# Tuning a minibinder against an archaeal Mrr domain protein

The target is a restriction endonuclease type IV Mrr domain-containing protein from Archaea.

Target sequence: MSLGKTDAEKNLYELTKTMLLKKQLKLIEKPDELILRGKSGKKWKFDLIVQNDNSEKFGIFVKDWKREISVTQLRQLNKACRDIDEIAGGILVCNQITSFAEDFSEHFGVQILSRGRLVSKLRNYNYNY

Starting binder: QPFEELKRRFYEIMMYYEDDSEAISALRELLSEFAGFIDDPEIRELFKYIRRVIRELKEELQQ

In silico complex, binder last:
Amino acid sequence: MSLGKTDAEKNLYELTKTMLLKKQLKLIEKPDELILRGKSGKKWKFDLIVQNDNSEKFGIFVKDWKREISVTQLRQLNKACRDIDEIAGGILVCNQITSFAEDFSEHFGVQILSRGRLVSKLRNYNYNY
Amino acid sequence: QPFEELKRRFYEIMMYYEDDSEAISALRELLSEFAGFIDDPEIRELFKYIRRVIRELKEELQQ
């Protein structure tokens, strides 16, 4: 538990888990369940995997970097999702994103959640507008 | 517009070259093709970004 920290000050992984649990999604976080072998034979490691009500699994990369992520991280998440039949899609969580990475995500259909957007979602959920 | 064309070509390489080594080669050729436009600040910034991507792809090949 973050002592005295606001949502904006918590580490990104913790914020992501809080948001997913508030959405009542099934969260897979055991390390041996987060490494999946793809059709290519490559092993892919996710930071989290979530399962929706339709048993569809989504792979999550959490990049808690001070600098912005690049299109490289989005490309790797997309490759992992395409290589693993049981993964229906991907979500990349980061602190900062460039306009290039944001534009790129729109072409791939990989979701991006920045820290700011994640904190905003948590505040809106709590206020129940 | 050279900036928009460079950006479009960059995204295509990142989307369609599954092999990281081939993507690196294609990105280097792309930079060489647009080298004549680097006086444009927007193109100069995109060059820096693409060079970062090339470095990141090289690091992934070492894994």

All structures and binding outcomes here are computed, and none has been tested experimentally.

## 1. M15W and V53H

For M15W with V53H, predicted binding is lower. The binder's Trp15 keeps methionine's contacts with target Phe104 and Phe108 and adds Asn78 and Val110. His53 hydrogen-bonds to the target's Val71 backbone, but binder Tyr49 loses its own bond there. The extra bulk may simply displace existing interactions.

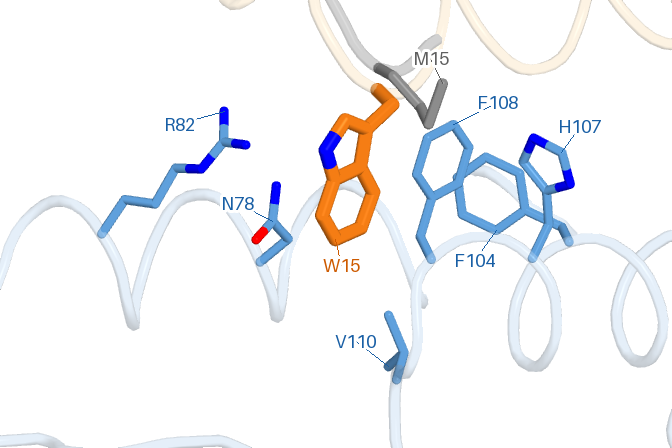
M15W near target Phe104 and Phe108, with the old side chain gray, the new one orange and target residues blue. Here and below, any dashes link polar atoms that lie close in one sampled model; only those that persist from model to model count as bonds in the text.

## 2. A23M, R52K and E60Q

Built from the running best, the A23M/R52K/E60Q candidate is a much weaker predicted binder. Met23 gains packing against target Arg75. However, Lys52 loses arginine's salt bridge and backbone hydrogen bond with target Glu68, and Gln60 loses glutamate's bond to target Gln76. These polar losses probably outweigh the gain.

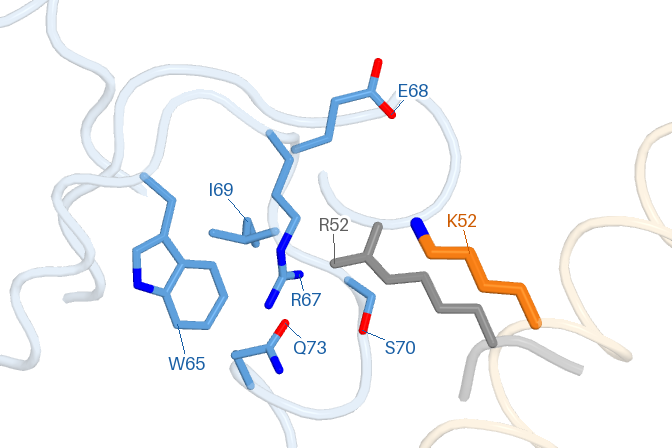
R52K beside target Arg67, Glu68 and Ser70.

## 3. Y17I

With Y17I, predicted affinity improves, making this the running best. Either residue in this binder loop hydrogen-bonds to target Arg75 through its backbone, so the contacts don't explain the gain.

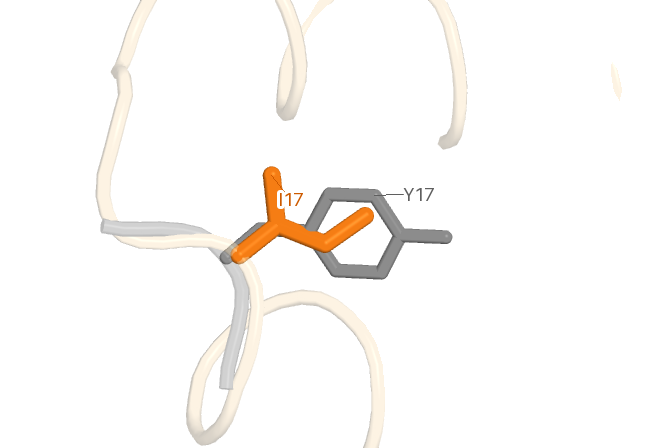
Y17I, with no target residue near enough to draw.

## 4. M14E and A23S

The M14E/A23S candidate is expected to associate far less readily than the running best. Binder Met14 lies against target Val71, Arg75 and Phe104. Glutamate forms a salt bridge with Arg75 but gives up Val71, while position 23 still only grazes Arg75. A charge seems a poor trade for greasy packing here.

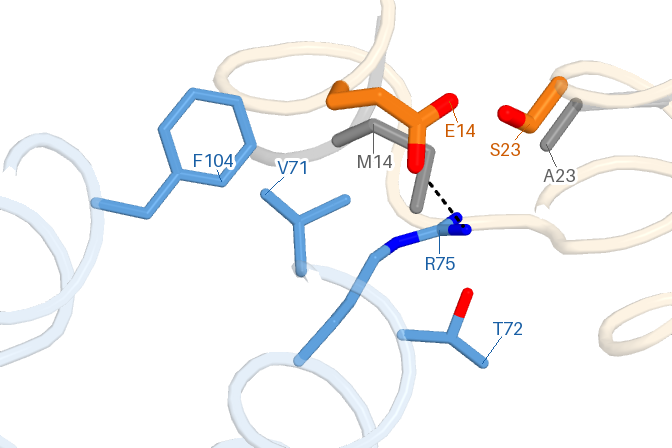
M14E and A23S with target Val71, Thr72, Arg75 and Phe104.

## 5. M15D, E18K and L57P

Together, M15D, E18K and L57P are predicted to be very detrimental to binding. Asp15 pairs with target Arg82 but abandons methionine's packing on Phe104 and His107. Lys18 keeps its backbone bonds, yet brings positive charge near target Arg75 and Lys79. Pro57 loses leucine's faint target contact and may distort the binder's third helix.

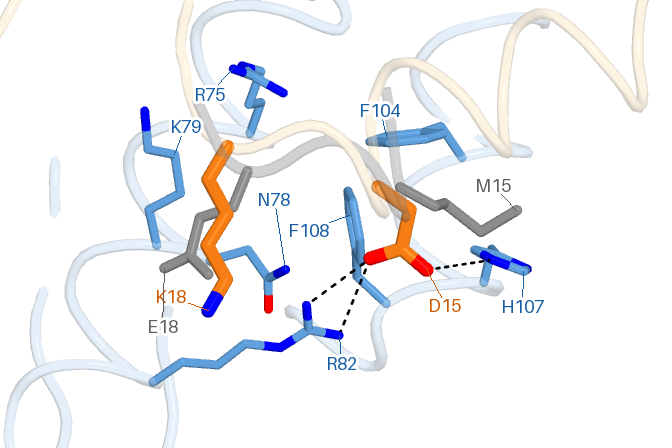
M15D and E18K near target Arg75, Lys79, Arg82 and Phe108.

## 6. F10Y and V53S

Against the running best, F10Y with V53S has the predicted advantage, and both changes carry forward. Tyr10 rests on target Val71 as phenylalanine did. Ser53 turns valine's glancing contact into a hydrogen bond with target Thr72, and binder Tyr11 and Tyr16 now reach target Phe108. A small hydroxyl plausibly suits this polar spot, though neither change is tested alone.

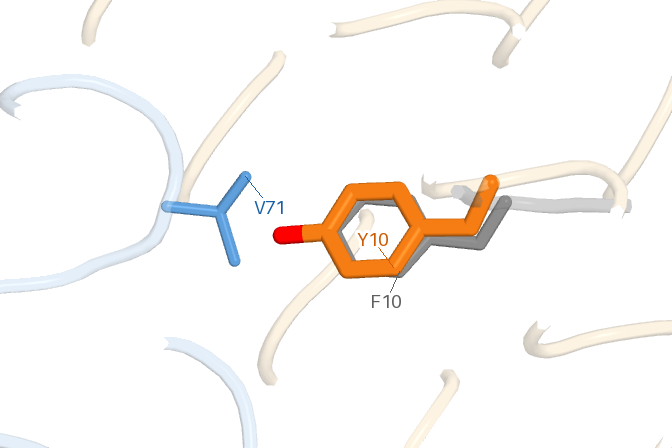
F10Y next to target Val71.

## 7. L46A and R52Q

For L46A with R52Q, modelled binding is much lower. Ala46 still touches target Phe100, with less hydrophobic surface to offer. Gln52 removes a positive charge near target Arg67, which sounds helpful, but loses the hydrogen bond to the Glu68 backbone. Either change could be responsible.

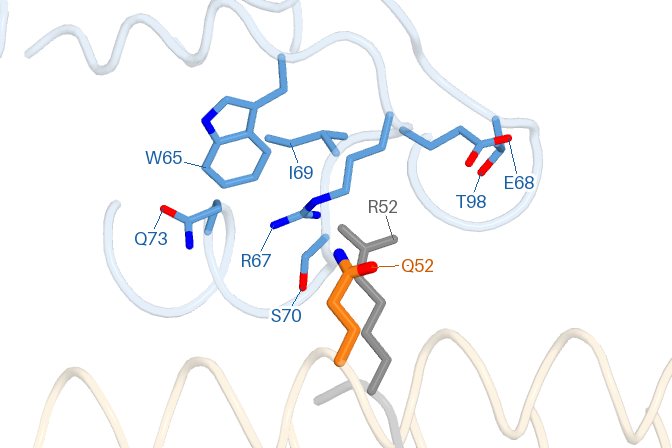
R52Q near target Arg67, Glu68 and Ser70.

## 8. Y10P, D20N and E60Q

The Y10P/D20N/E60Q candidate is predicted to be far weaker than the running best. Pro10 lets go of target Val71 and may disrupt the binder's first helix, where Phe3 and Lys7 lose target Phe100. Asn20 replaces salt bridges to target Arg75 and Lys79 with hydrogen bonds. Gln60 shifts its hydrogen bond from target Gln76 to the Thr72 backbone.

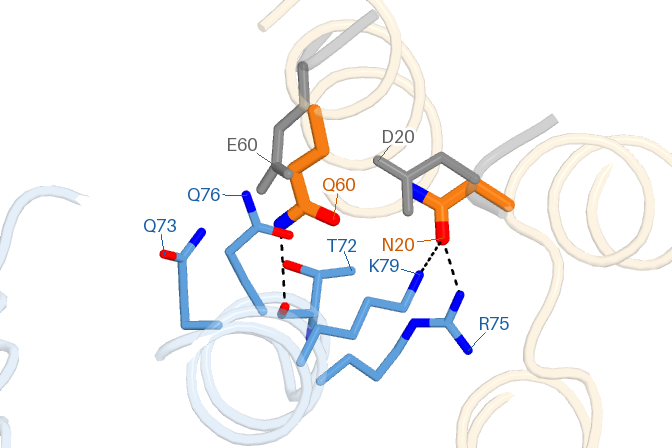
E60Q and D20N with target Thr72, Arg75, Gln76 and Lys79.

## 9. M14Y and R52Q

With M14Y and R52Q, computed affinity falls sharply. Tyr14 looks productive, adding contact with target Phe104 and a hydrogen bond to Thr72. But binder Met15 loses Phe104, which suggests crowding. Gln52 again drops the bond to the target's Glu68 backbone, so tyrosine can't take the blame alone.

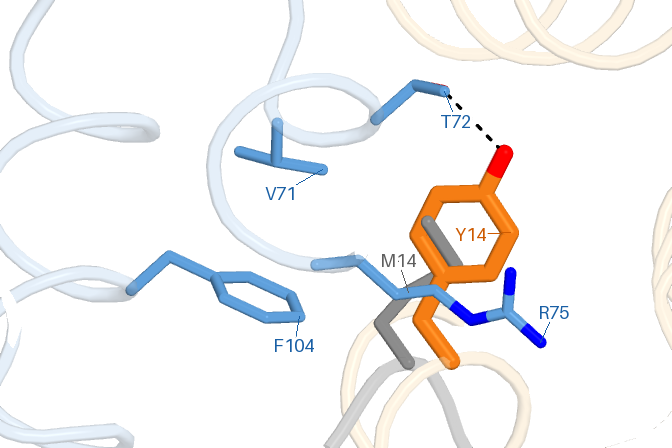
M14Y among target Val71, Thr72, Arg75 and Phe104.

## 10. E18P

The E18P candidate is expected to associate less readily than the running best. Proline preserves this binder loop's backbone bonds to target Arg75 and Lys79 but loses the salt bridge to Arg82. Binder Glu60 also loses its bond to target Gln76. Removing an acid beside this basic patch probably costs something, as might stiffening the loop.

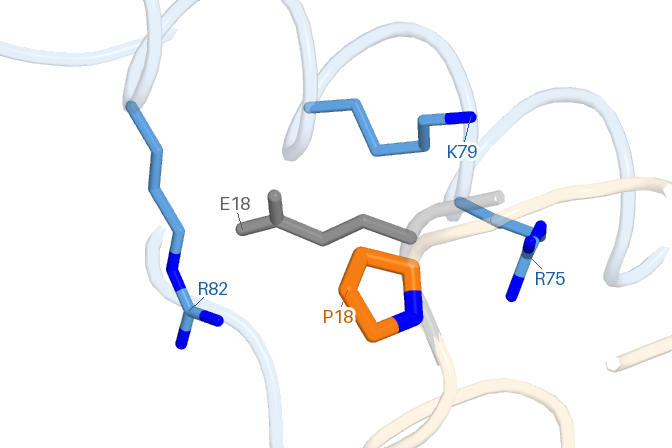
E18P facing target Arg75, Lys79 and Arg82.

## 11. Y16W, A23F and L46I

Combining Y16W, A23F and L46I is predicted to harm binding badly. In the running best, Tyr16 touches target Phe108, Ala23 skims Arg75 and Leu46 meets Phe100. The candidate can't be placed reliably on the target, so there are no new contacts to explain the result.

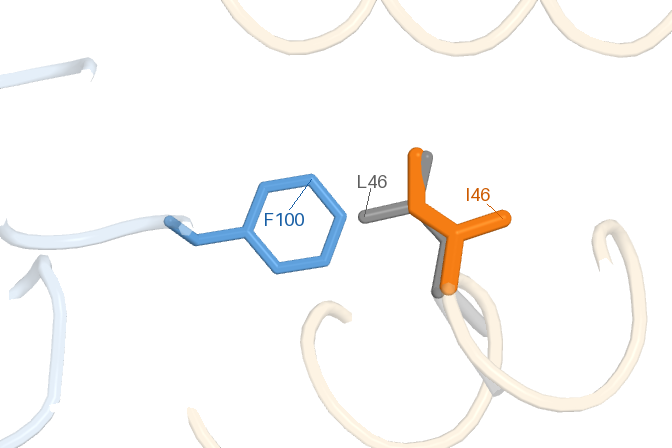
L46I with target Phe100.

## 12. F3Y, M15E and I17S

Against F3Y with M15E and I17S, the running best has a large predicted advantage. Tyr3 only brushes target Phe100, where phenylalanine packed. Glu15 stays on target Phe104 and Phe108 but loses Asn78 and a backbone bond to Arg82, while Ser17 keeps its bond to Arg75. Like aspartate earlier, glutamate may be too polar for that aromatic patch.

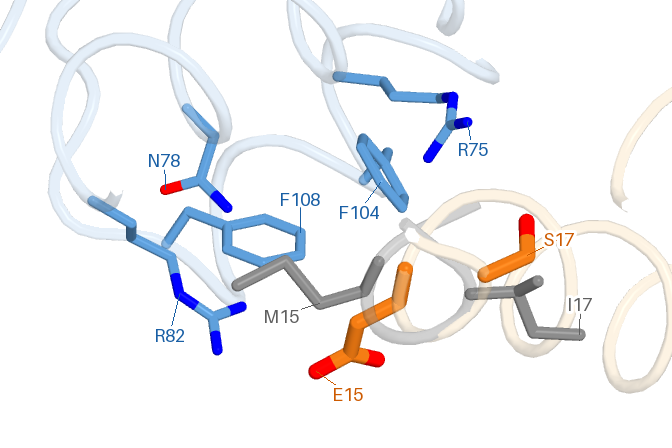
M15E and I17S near target Arg75, Arg82, Phe104 and Phe108.

## 13. M15Y, E45A and Y49A

For M15Y with E45A and Y49A, predicted binding is higher, and this becomes the running best. Tyr15 retains methionine's contacts and adds packing and another hydrogen bond with target Arg82. Ala45 settles against target Phe100, which glutamate hardly reached, and Ala49 keeps Phe100 while releasing Thr98. Tyrosine may suit a mixed aromatic and polar surface, and the alanines may allow a closer fit, but their contributions can't be separated.

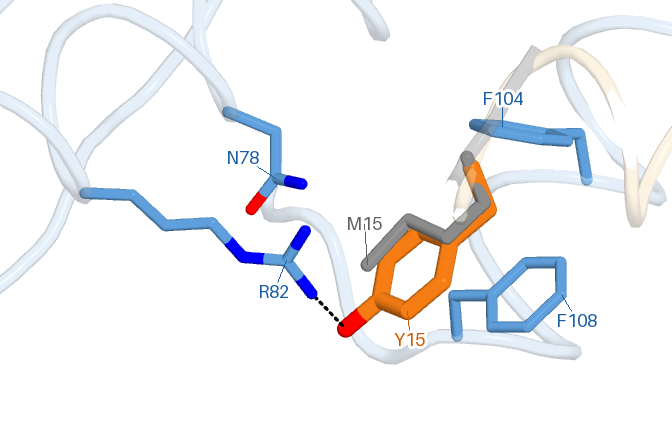
M15Y with target Asn78, Arg82, Phe104 and Phe108.

## 14. D19Q, A45M and E56Y

Built from the new running best, D19Q/A45M/E56Y is a far weaker predicted binder. Position 19 stays marginal, and Met45 still meets target Phe100. Tyr56 trades glutamate's hydrogen bonds to target Ser70, Thr72 and Gln73 for packing and a bond to Arg67. A carboxylate probably serves that polar cluster better than a ring.

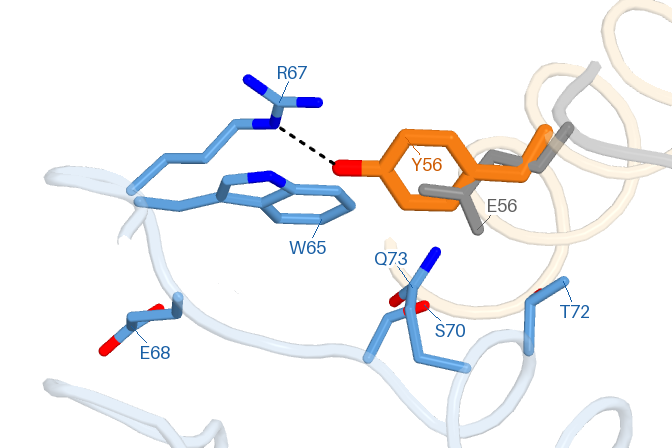
E56Y near target Arg67, Ser70, Thr72 and Gln73.

## 15. I17A

With I17A, predicted affinity is roughly retained, so Ile17 stays. Alanine makes the same backbone bond to target Arg75, although binder Glu18 loses its own. Isoleucine's side chain apparently adds little directly.

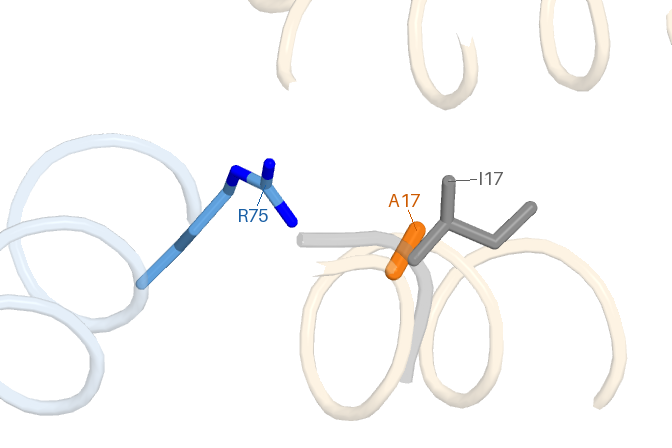
I17A beside target Arg75.

## 16. K7F and Y10M

The K7F/Y10M candidate is expected to associate much less readily than the running best. Both new side chains reach target Phe104, and Met10 keeps Val71. However, Phe7 gives up lysine's packing on target Phe100 and salt bridge to Asp103, and binder Tyr11 loses its hydrogen bonds to both. Added hydrophobic contact seems unable to replace this network.

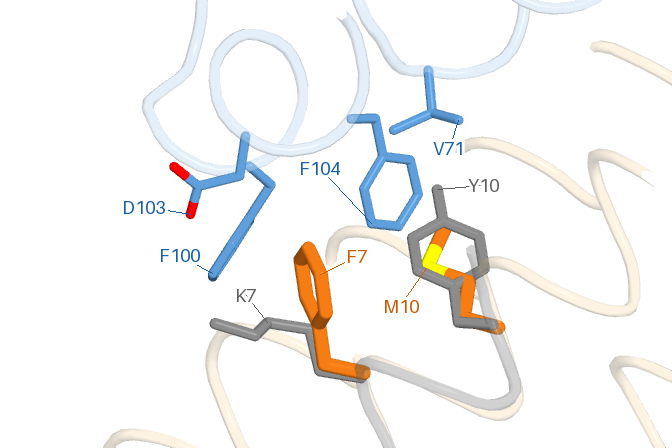
K7F and Y10M with target Val71, Phe100, Asp103 and Phe104.

## 17. D19Q

On its own, D19Q is predicted to be about neutral for binding, and it isn't kept. Either residue in this binder loop scarcely reaches target Arg75. That points to A45M, E56Y or both as the trouble in candidate 14.

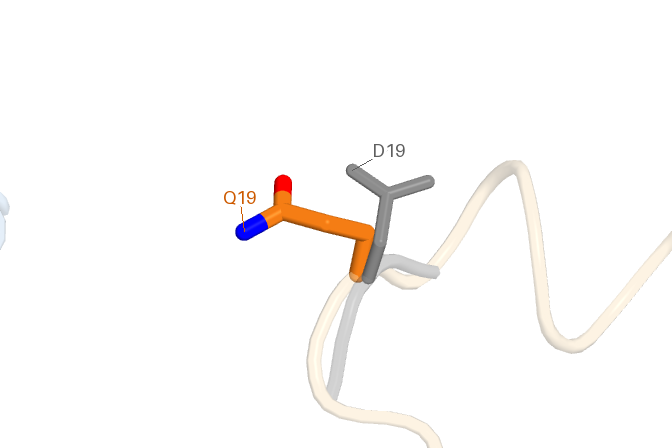
D19Q, with no target residue within drawing range.

## 18. M14D and D20Q

Against M14D with D20Q, the running best leads by a wide predicted margin. Asp14 finds target Lys79 but surrenders methionine's packing on Val71, Thr72, Arg75 and Phe104. Gln20 loses aspartate's salt bridges to target Arg75 and Lys79. The binder shifts and its Tyr15 leaves the aromatic patch, suggesting that the replaced residues help anchor it.

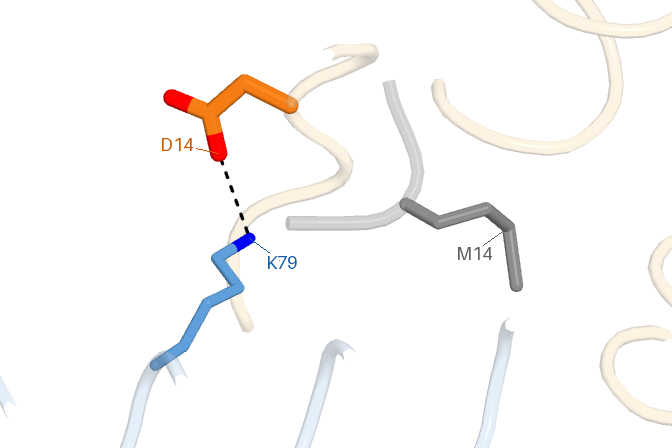
M14D near target Lys79, with the old binder overlaid on the new pose.

## The overall best and what this target wants

Candidate 13 is the overall best, carrying F10Y, M15Y, Y17I, E45A, Y49A and V53S. It is predicted to bind far better than the starting design, with a confidently modelled interface.

Final binder: QPFEELKRRYYEIMYYIEDDSEAISALRELLSEFAGFIDDPEIRALFKAIRRSIRELKEELQQ

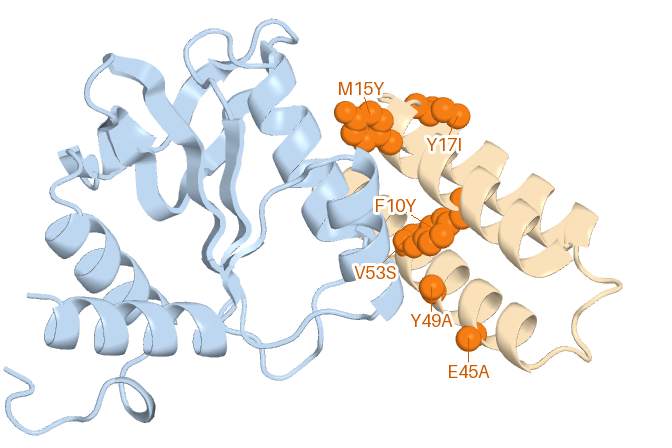
The final complex, with the target pale blue, the binder pale orange and side chains that differ from the start as orange spheres.

The predictions favor covering the target's hydrophobic surface with binder Tyr10 and Met14 at Val71, and Tyr11, Tyr15 and Tyr16 at the Phe104/Phe108 patch. Target Phe100 takes binder Phe3 and Leu46, with small residues at 45 and 49.

Around that surface, they favor matched polar partners: binder Lys7 for target Asp103, acids at 18 and 20 for the Arg75/Lys79/Arg82 patch, and Arg52 for the Glu68 backbone. Binder Ser53, Glu56 and Glu60 supply hydrogen bonds along target Ser70, Thr72, Gln73 and Gln76. Binder positions 17 and 19 show some tolerance.

The predictions disfavor acids at binder positions 14 and 15, proline in the helices or at 18, and bulk that displaces hydrogen bonds. Most of these changes are tested only in combination, so treat the individual rules as inferences.